# Side-chain changes in a minibinder against a family 19 glycoside hydrolase

The target was a glycoside hydrolase family 19 catalytic domain-containing protein from Flavobacteriaceae.

Target sequence: MNELILQLNTKYNTVLNKYGVSTQLQRSHFWAQLYHESKLTPQSENLNYSAKALTSTFKKYFKDIEAANKVARKPEQIANIVYANRYNNGDVESGDGWRYRGRGFIQLTFKANYEALAKHLSNDTILTEPDTLLSEANSLVSALWFWQTNKINSVITEDNDLSVQRVTKKINGGLNGINERTSLFKEVSKLKLT

Starting minibinder: NLLEEIELTMEEIRYVREQLPEVERRSRLQRRRSGGGSGDDDEEEAELAAIIPFLKRRLAWLFFNLTKLRTRLQQQQQQQ

This is the structural model for those sequences.
């Protein structure tokens, strides 16, 4: 953890500053939250789920075991079903669910969000070749764009426990993972980030 | 319309918030059992572990989208 954070923090110092993540405190929150979300590994979603998982965790999208069995262990077909018709994705047949599945440190998901990031960067390649988000640089920029767009800096104060809670609420609307996020913040804040 | 999109997004967020702690609980229980060396138990444990980060990240983007929709609704109401 610490070695990876220090390496990325040094390598991308200018980009972090450009997005307003520039103080010791801001960087402590940023890296702790990103580590909680992804362990700082650029990944694409793996939707390789069993029929059991589709009829339990994803039962909203699969009415019965017969429907789940048709696509079990077929990630592209699963993605096109569970992401269909939301946030500018087309229907199941469009392929948009798989095409705009989660990628990067924070799993940028949905066509509408890929379009917004592409517009922000003036870079349509993100839309035409979504796998370019798996690069280290694009993964980090997508996370910084998320942080900036949600105005997460605005809830960071000198009260560290309250700030971790407020930042967490900005990220997911609640307090999921708050104990780990708080522990990570305390550890990351010991690093010299500026 | 924006109100319908907001309600659908809120329902999706509620669903993920209900599923995530349940999957986390099942993952902890399955890790205790999978030390038995069964291939089926190992596969189920790996699947639960893979679902957790997916639900966390989906929750973040659902909330991102909800925030955007609410801002658009407020702007639309101010124009009326």
């Amino acid at each position: 953890m610490n070695e990876l954070i220090l390496q990325l923090n040094t390598k991308y110092n200018t980009v972090l500053n450009k997005y307003g993540v520039s103080t010791q405190l801001q960087r402590s929150h940023f890296w702790a939250q990103l580590y909680h979300e992804s362990k700082l590994t650029p990944q694409s979603e793996n939707l390789n789920y069993s029929a059991k998982a589709l009829t339990s965790t994803f039962k909203k999208y699969f009415k019965d075991i017969e429907a789940a069995n048709k696509v079990a262990r077929k990630p592209e077909q699963i993605a096109n079903i569970v992401y269909a018709n939301r946030y500018n994705n087309g229907d199941v047949e469009s392929g948009d669910g798989w095409r705009y599945r989660g990628r990067g440190f924070i799993q940028l998901t949905f066509k509408a969000n890929y379009e917004a990031l592409a517009k922000h960067l003036s870079n349509d390649t993100i839309l035409t070749e979504p796998d370019t988000l798996l690069s280290e640089a694009n993964s980090l920029v997508s996370a910084l764009w998320f942080w900036q767009t949600n105005k997460i800096n605005s809830v960071i104060t000198e009260d560290n426990d309250l700030s971790v809670q407020r930042v967490t609420k900005k990220i997911n609307g609640g307090l999921n993972g708050i104990n780990e996020r708080t522990s990570l913040f305390k550890e990351v804040s010991k690093l010299k980030l500026t | 319309n924006l109100l319908e999109e907001i309600e659908l997004t809120m329902e999706e967020i509620r669903y993920v918030r209900e599923q995530l702690p349940e999957v986390e609980r099942r993952s902890r229980l399955q890790r205790r059992r999978s030390g038995g060396g069964s291939g089926d138990d190992d596969e189920e444990e790996a699947e639960l572990a893979a679902i957790i980060p997916f639900l966390k990240r989906r929750l973040a983007w659902l909330f991102f989208n909800l925030t955007k929709l609410r801002t658009r609704l407020q702007q639309q109401q101010q124009q009326q």

All structures and binding effects were predicted by a model, and experiments might show something different.

## Variant 1: I52->V, R58->H

Changing I52->V and R58->H in the binder's second helix was expected to enhance affinity. Neither residue at position 52 held a steady contact with the target. H58 kept the arginine's hydrogen bond to target Y61 and its packing against Y83, and exchanged a bond to the target V82 backbone for contact with F110. On helix 1, binder E12 shifted toward target K60 and Y61.

A compact ring may suit these aromatic surroundings better than a long, charged chain, although neither change was tested alone. Both were carried forward into the template, the best design so far, on which subsequent variants were built.

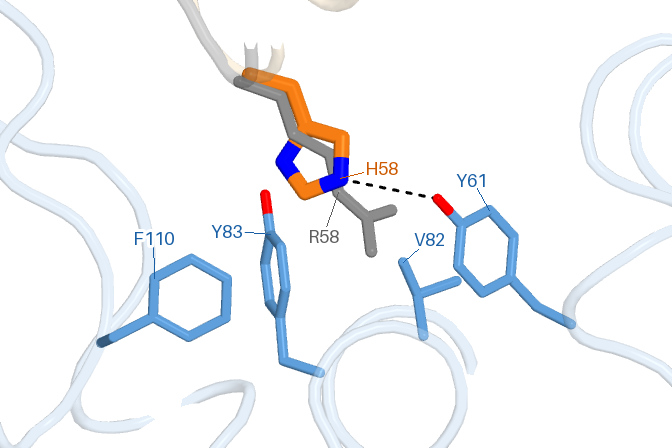
R58->H, with the old side chain gray, the new one orange, and target Y61, V82, Y83 and F110 blue. These views use one predicted model apiece and draw its polar contacts as dashes; the text counts only contacts that most of the models share.

## Variant 2: E5->F, L55->E, F63->R

The combination E5->F, L55->E and F63->R was computed to be strongly unfavorable. The binder could not be placed reliably, leaving only the old contacts as clues. E5 had formed a salt bridge with target R86, L55 had rested against target T57, and F63 had covered target K170, N172 and G173. Removing an ion pair while charging two nonpolar contact sites may have been too disruptive.

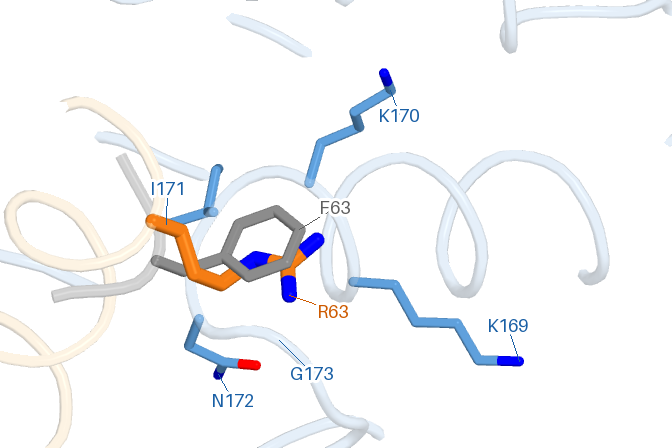
F63->R beside the target segment from K169 to G173.

## Variant 3: E44->K, E47->L, F63->Y

Reduced affinity was expected from E44->K, E47->L and F63->Y. Reversing the charge at position 44 removed the salt bridge to target K52. L47 still touched target Y49, but could not reproduce the glutamate's hydrogen bonds to S50 or its salt bridge to R73. Y63 stayed against target N172 and G173 while losing K170. The loss of polar anchoring at the start of helix 2 was a plausible cause.

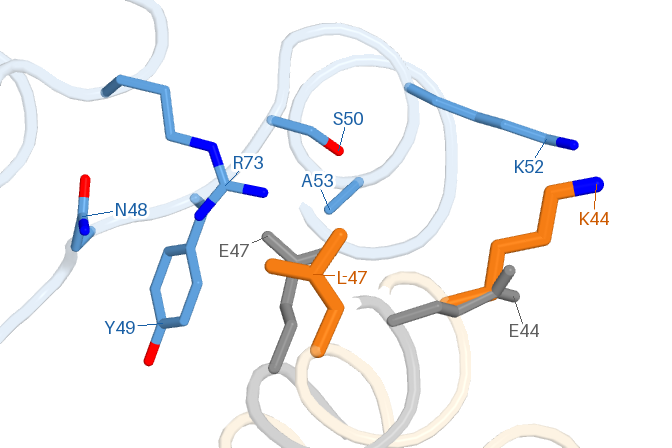
E47->L and E44->K near target Y49, S50, K52 and R73.

## Variant 4: L55->F, F63->L

Together, L55->F and F63->L were computed to be about neutral, so the template was retained. The larger F55 reached target F58 as well as T57, whereas L63 only grazed the target N172 and G173 surface that phenylalanine had covered. A gain at one site may have offset a loss at the other.

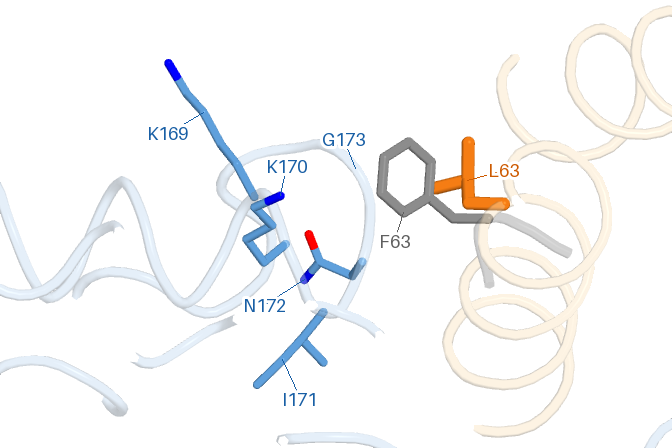
F63->L alongside target K170, N172 and G173.

## Variant 5: R17->V, Q19->R, N65->H

R17->V, Q19->R and N65->H were expected to reduce affinity sharply. V17 lost the arginine's hydrogen bonds to the target backbone at N172 and G173, and R19 merely brushed target T57, where glutamine had packed. H65 preserved the contacts with target Y87 and N113, while binder E12 left target K60 and Y61. Helix 1 may have been seated less well, but the changes could not be judged separately.

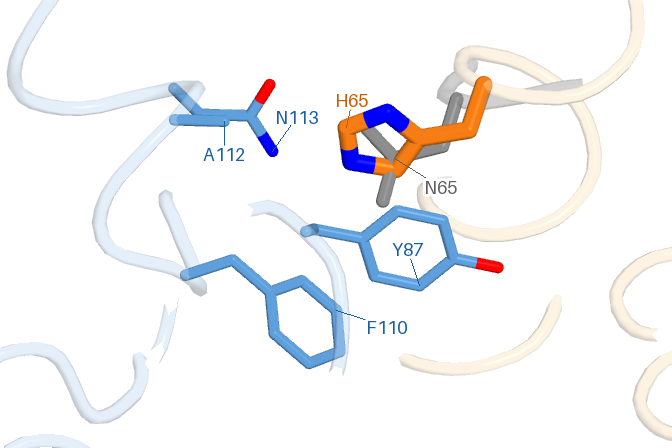
N65->H among target Y87, F110, A112 and N113.

## Variant 6: R57->H, H58->Y

Predicted affinity hardly moved with R57->H and H58->Y, and the pair was not kept. H57 remained against target Q107 and added packing and a backbone hydrogen bond at target E37. Y58 retained contact with target Y83 and F110, consistent with a ring suiting this site, but bonded to target R86 instead of Y61. Binder E5 and T9 lost their own links to that arginine, possibly cancelling the gains.

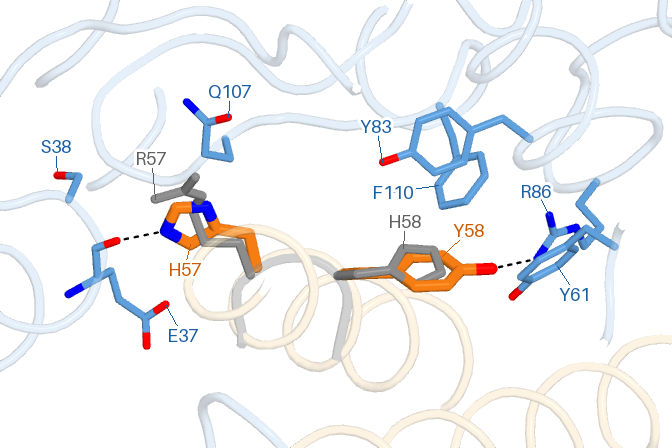
H58->Y and R57->H with target E37, Y61, Y83, R86, Q107 and F110.

## Variant 7: R26->K, L59->R

The changes R26->K and L59->R were computed to be neither favorable nor unfavorable. Binder R26 had sat near the like charge of target K52, while K26 lightly touched target S56. R59 replaced leucine's packing on target N172 with hydrogen bonds to that residue's backbone and to target N176. Meanwhile, binder R17 lost its bond to target G173 and binder F54 left target Y83, suggesting an even trade.

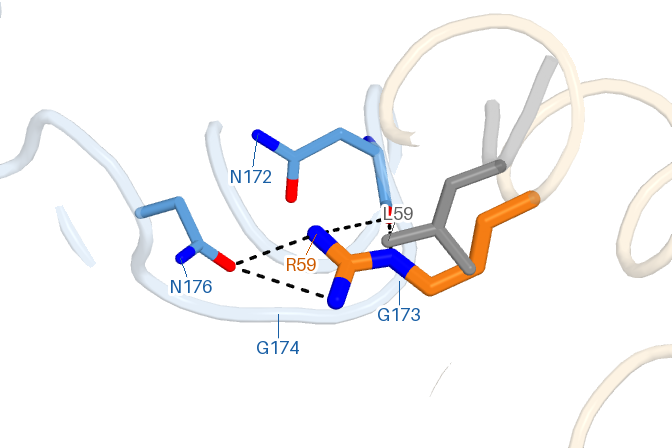
L59->R next to target N172, G173, G174 and N176.

## Variant 8: Y15->Q, W61->H

A large reduction in affinity was expected for Y15->Q with W61->H. Binder Y15 had hydrogen-bonded to the target backbone at T57, K59 and K60, and the shorter glutamine made no lasting contact. Binder W61 had filled a broad pocket and bonded to the backbone of target I106 and Q107. Histidine found new bonds to target T109 and N113 but no longer reached I106, Q107, W145 or F146. Shrinking an aromatic anchor on each helix probably cost more than those bonds returned.

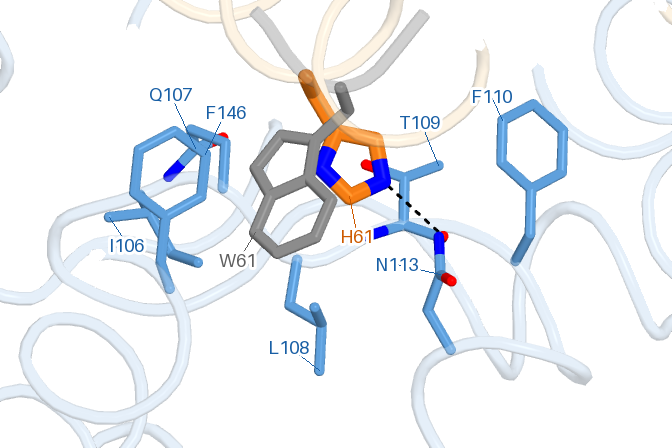
W61->H with target I106 through F110, N113 and F146.

## Variant 9: L20->T, A50->L

The pair L20->T and A50->L was computed to be unfavorable. Threonine gave up the leucine's contact with target N176. L50 reached target N46, where alanine had only skimmed target Y49, but binder F54 lost target L47 and binder H58 lost its bond to target Y61. The added bulk may have disturbed helix 2, or the loss on helix 1 may have mattered more.

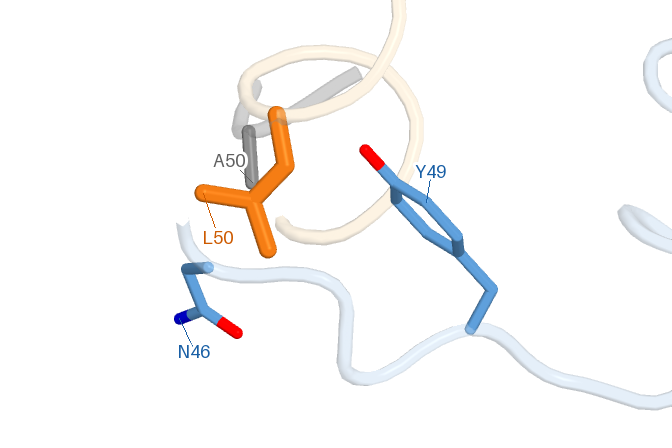
A50->L near target N46 and Y49.

## Variant 10: I51->L, H58->R

I51->L, combined with the reversion H58->R, was expected to reduce affinity. L51 kept target Y49 and F58 and added T57. R58 recovered its bond to the target V82 backbone but lost F110, and binder E12 moved from target K60 and Y61 back toward Y87. This largely undid the contact changes of variant 1 and supported a preference for a ring at position 58, though L51 could also have contributed.

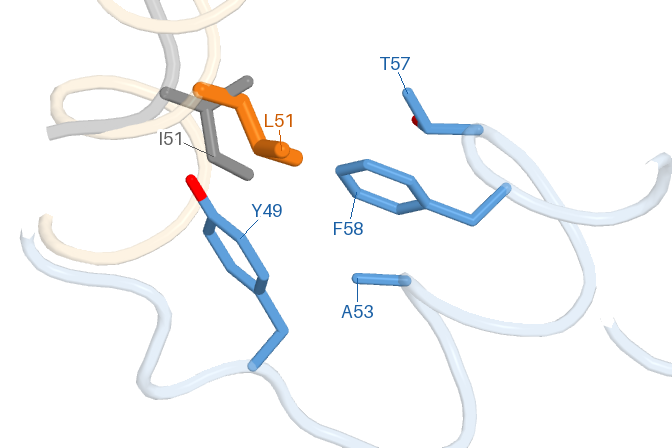
I51->L facing target Y49, A53, T57 and F58.

## Variant 11: F54->H, W61->M

With F54->H and W61->M, affinity was expected to stay about level, and the template stood. H54 hydrogen-bonded to target E45 and kept L47 and F58, but lost Y83. M61 lay against target L108, T109 and F110 without the tryptophan's backbone bonds or wider reach. Binder E12 again left target K60 and Y61.

Neither the tryptophan nor that E12 arrangement therefore seemed indispensable. Flexible, nonpolar methionine may have filled the pocket adequately, or the new bond from H54 may have compensated.

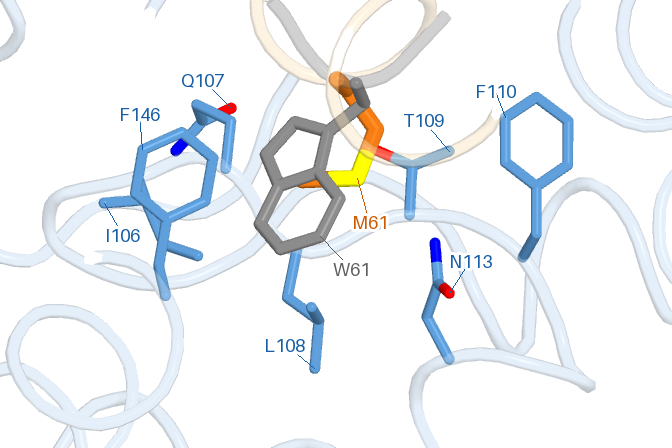
W61->M surrounded by target I106 through F110, N113 and F146.

## Variant 12: L8->I, E44->D

The conservative changes L8->I and E44->D were computed to be essentially neutral. I8 lost a marginal contact with target R86, and binder E5 and T9 also let go of that residue. The shorter D44 gave up the salt bridge to target K52 and only grazed R73. These ion pairs appeared to contribute little, as is common where water competes for charged groups.

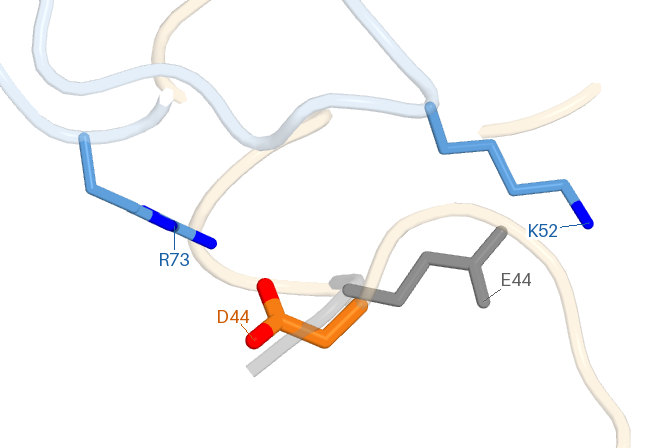
E44->D with target K52 and R73.

## Variant 13: R26->Y, E43->D, E44->I

Introducing R26->Y, E43->D and E44->I was computed to be highly unfavorable. Y26 made no persistent contact, D43 lost the glutamate's salt bridge to target R73, and I44 replaced its bridge to target K52 with packing on K52 and A53. Binder E12 also shifted back toward target Y87. Since losing the K52 bridge had been tolerated in variant 12, losing both bridges together was a likelier explanation, though Y26 could not be excluded.

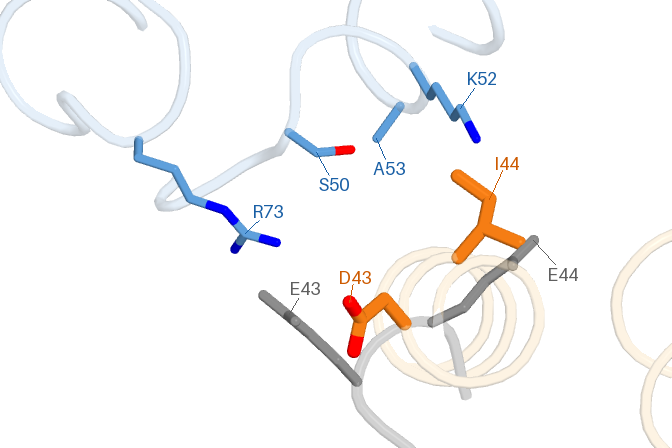
E44->I and E43->D near target S50, K52, A53 and R73.

## Variant 14: R17->N, E44->W

No appreciable change in affinity was expected from R17->N and E44->W. N17 lost the bonds to the target backbone at N172 and G173, while W44 lay against target K52 and A53 in place of the salt bridge. Either the new packing compensated or the lost interactions were worth little. This argued against attributing variant 5 solely to the loss of the R17 bonds.

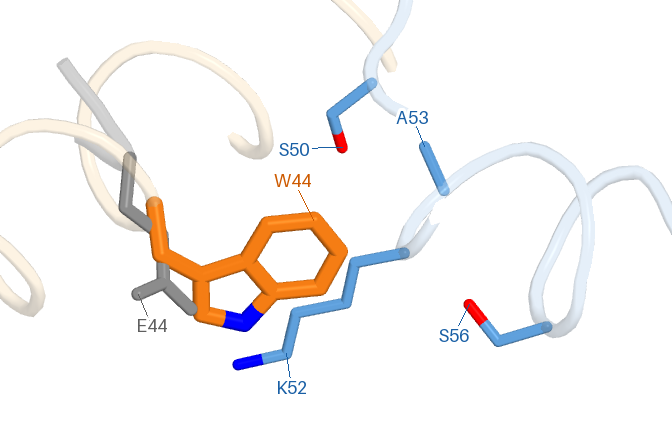
E44->W beside target S50, K52, A53 and S56.

## Variant 15: R17->Y, R57->L

R17->Y with R57->L was expected to reduce affinity greatly. No dependable bound structure emerged, so new contacts could not explain the result. Binder R17 had bonded to target N172 and G173, and binder R57 had rested on target Q107. Both arginines had been replaced before without penalty, which pointed to the incoming residues. Leucine may have suited the polar site near target E37 and Q107 poorly, or tyrosine may have been hard to accommodate.

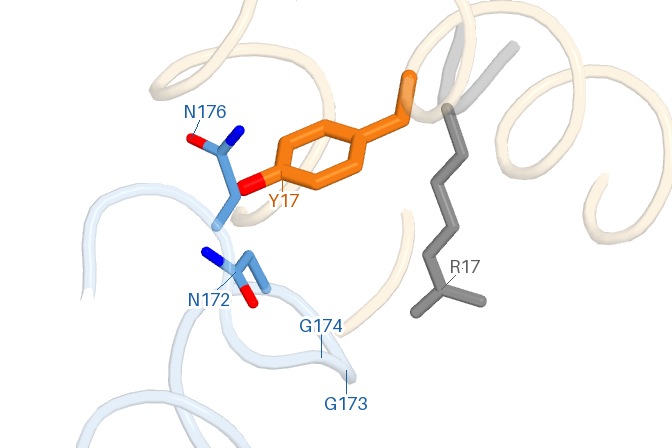
R17->Y, with the variant overlaid on the template's pose, near target N172, G173, G174 and N176.

## Variant 16: A50->N, R57->H, A60->I

The set A50->N, R57->H and A60->I was computed to be favorable, and all three changes were kept. N50 turned a glancing contact with target Y49 into packing and a hydrogen bond. H57 again bonded to the target E37 backbone while staying against Q107. Where alanine had touched only target I171, I60 also reached E37 and F146. Binder K56 gained a bond to target H36 and binder W61 reached target F110, although binder F54 lost target E45.

R57->H had also appeared in a neutral variant, so fuller packing at positions 50 and 60 was a reasonable explanation, but no change was isolated.

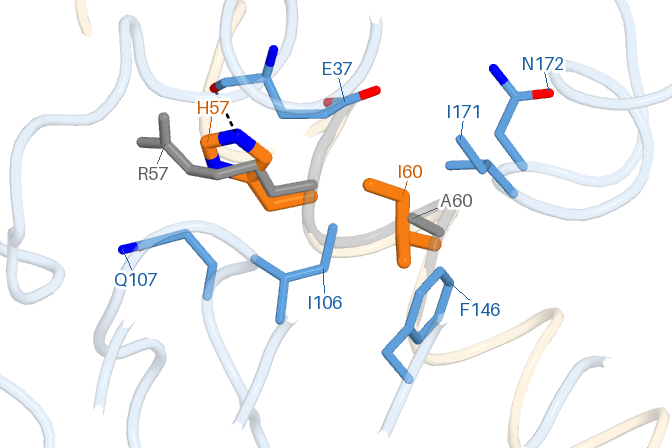
A60->I and R57->H among target E37, Q107, F146 and I171.

## Final design

Variant 16 was the best design overall. It carried A50->N, I52->V, R57->H, R58->H and A60->I, which together were expected to enhance affinity over the start, and its interface was predicted with confidence.

Final sequence: NLLEEIELTMEEIRYVREQLPEVERRSRLQRRRSGGGSGDDDEEEAELANIVPFLKHHLIWLFFNLTKLRTRLQQQQQQQ

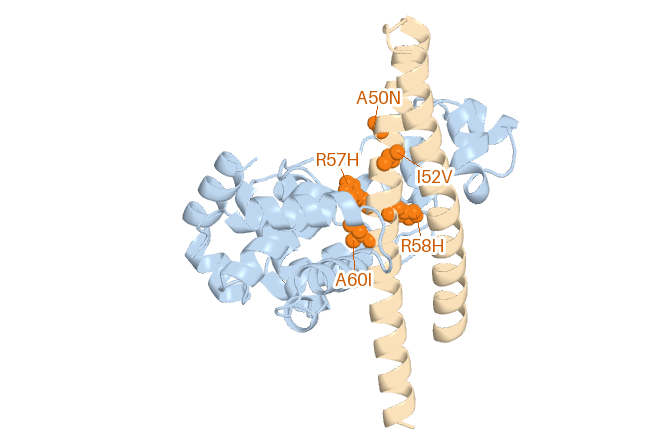
The final complex, with the target pale blue, the binder pale orange, and side chains that differ from the start as orange spheres.

## What the predictions favored

Binder helix 2 carried most of the modelled interface, through nonpolar packing by I51, F54, I60, W61, F63 and F64. The predictions favored a ring at position 58 against target Y83 and F110. They also favored a branched hydrophobic residue at 60 together with compact hydrogen-bonding residues at 50 and 57. Position 61 accepted tryptophan, or methionine when paired with H54.

Around this core, the better designs kept binder Y15 against the target backbone at T57, K59 and K60, and glutamates at binder positions 43 and 47 near target R73. Binder positions 17 and 44 tolerated some replacements.

The changes to avoid were all seen in combinations, so each remained a suspect only. They included shrinking binder Y15 and W61 together, removing several acidic contacts at the start of helix 2, placing charges at 55 and 63, and putting leucine at 50 or 57. New hydrogen bonds often brought no predicted gain in affinity when existing contacts were lost in exchange.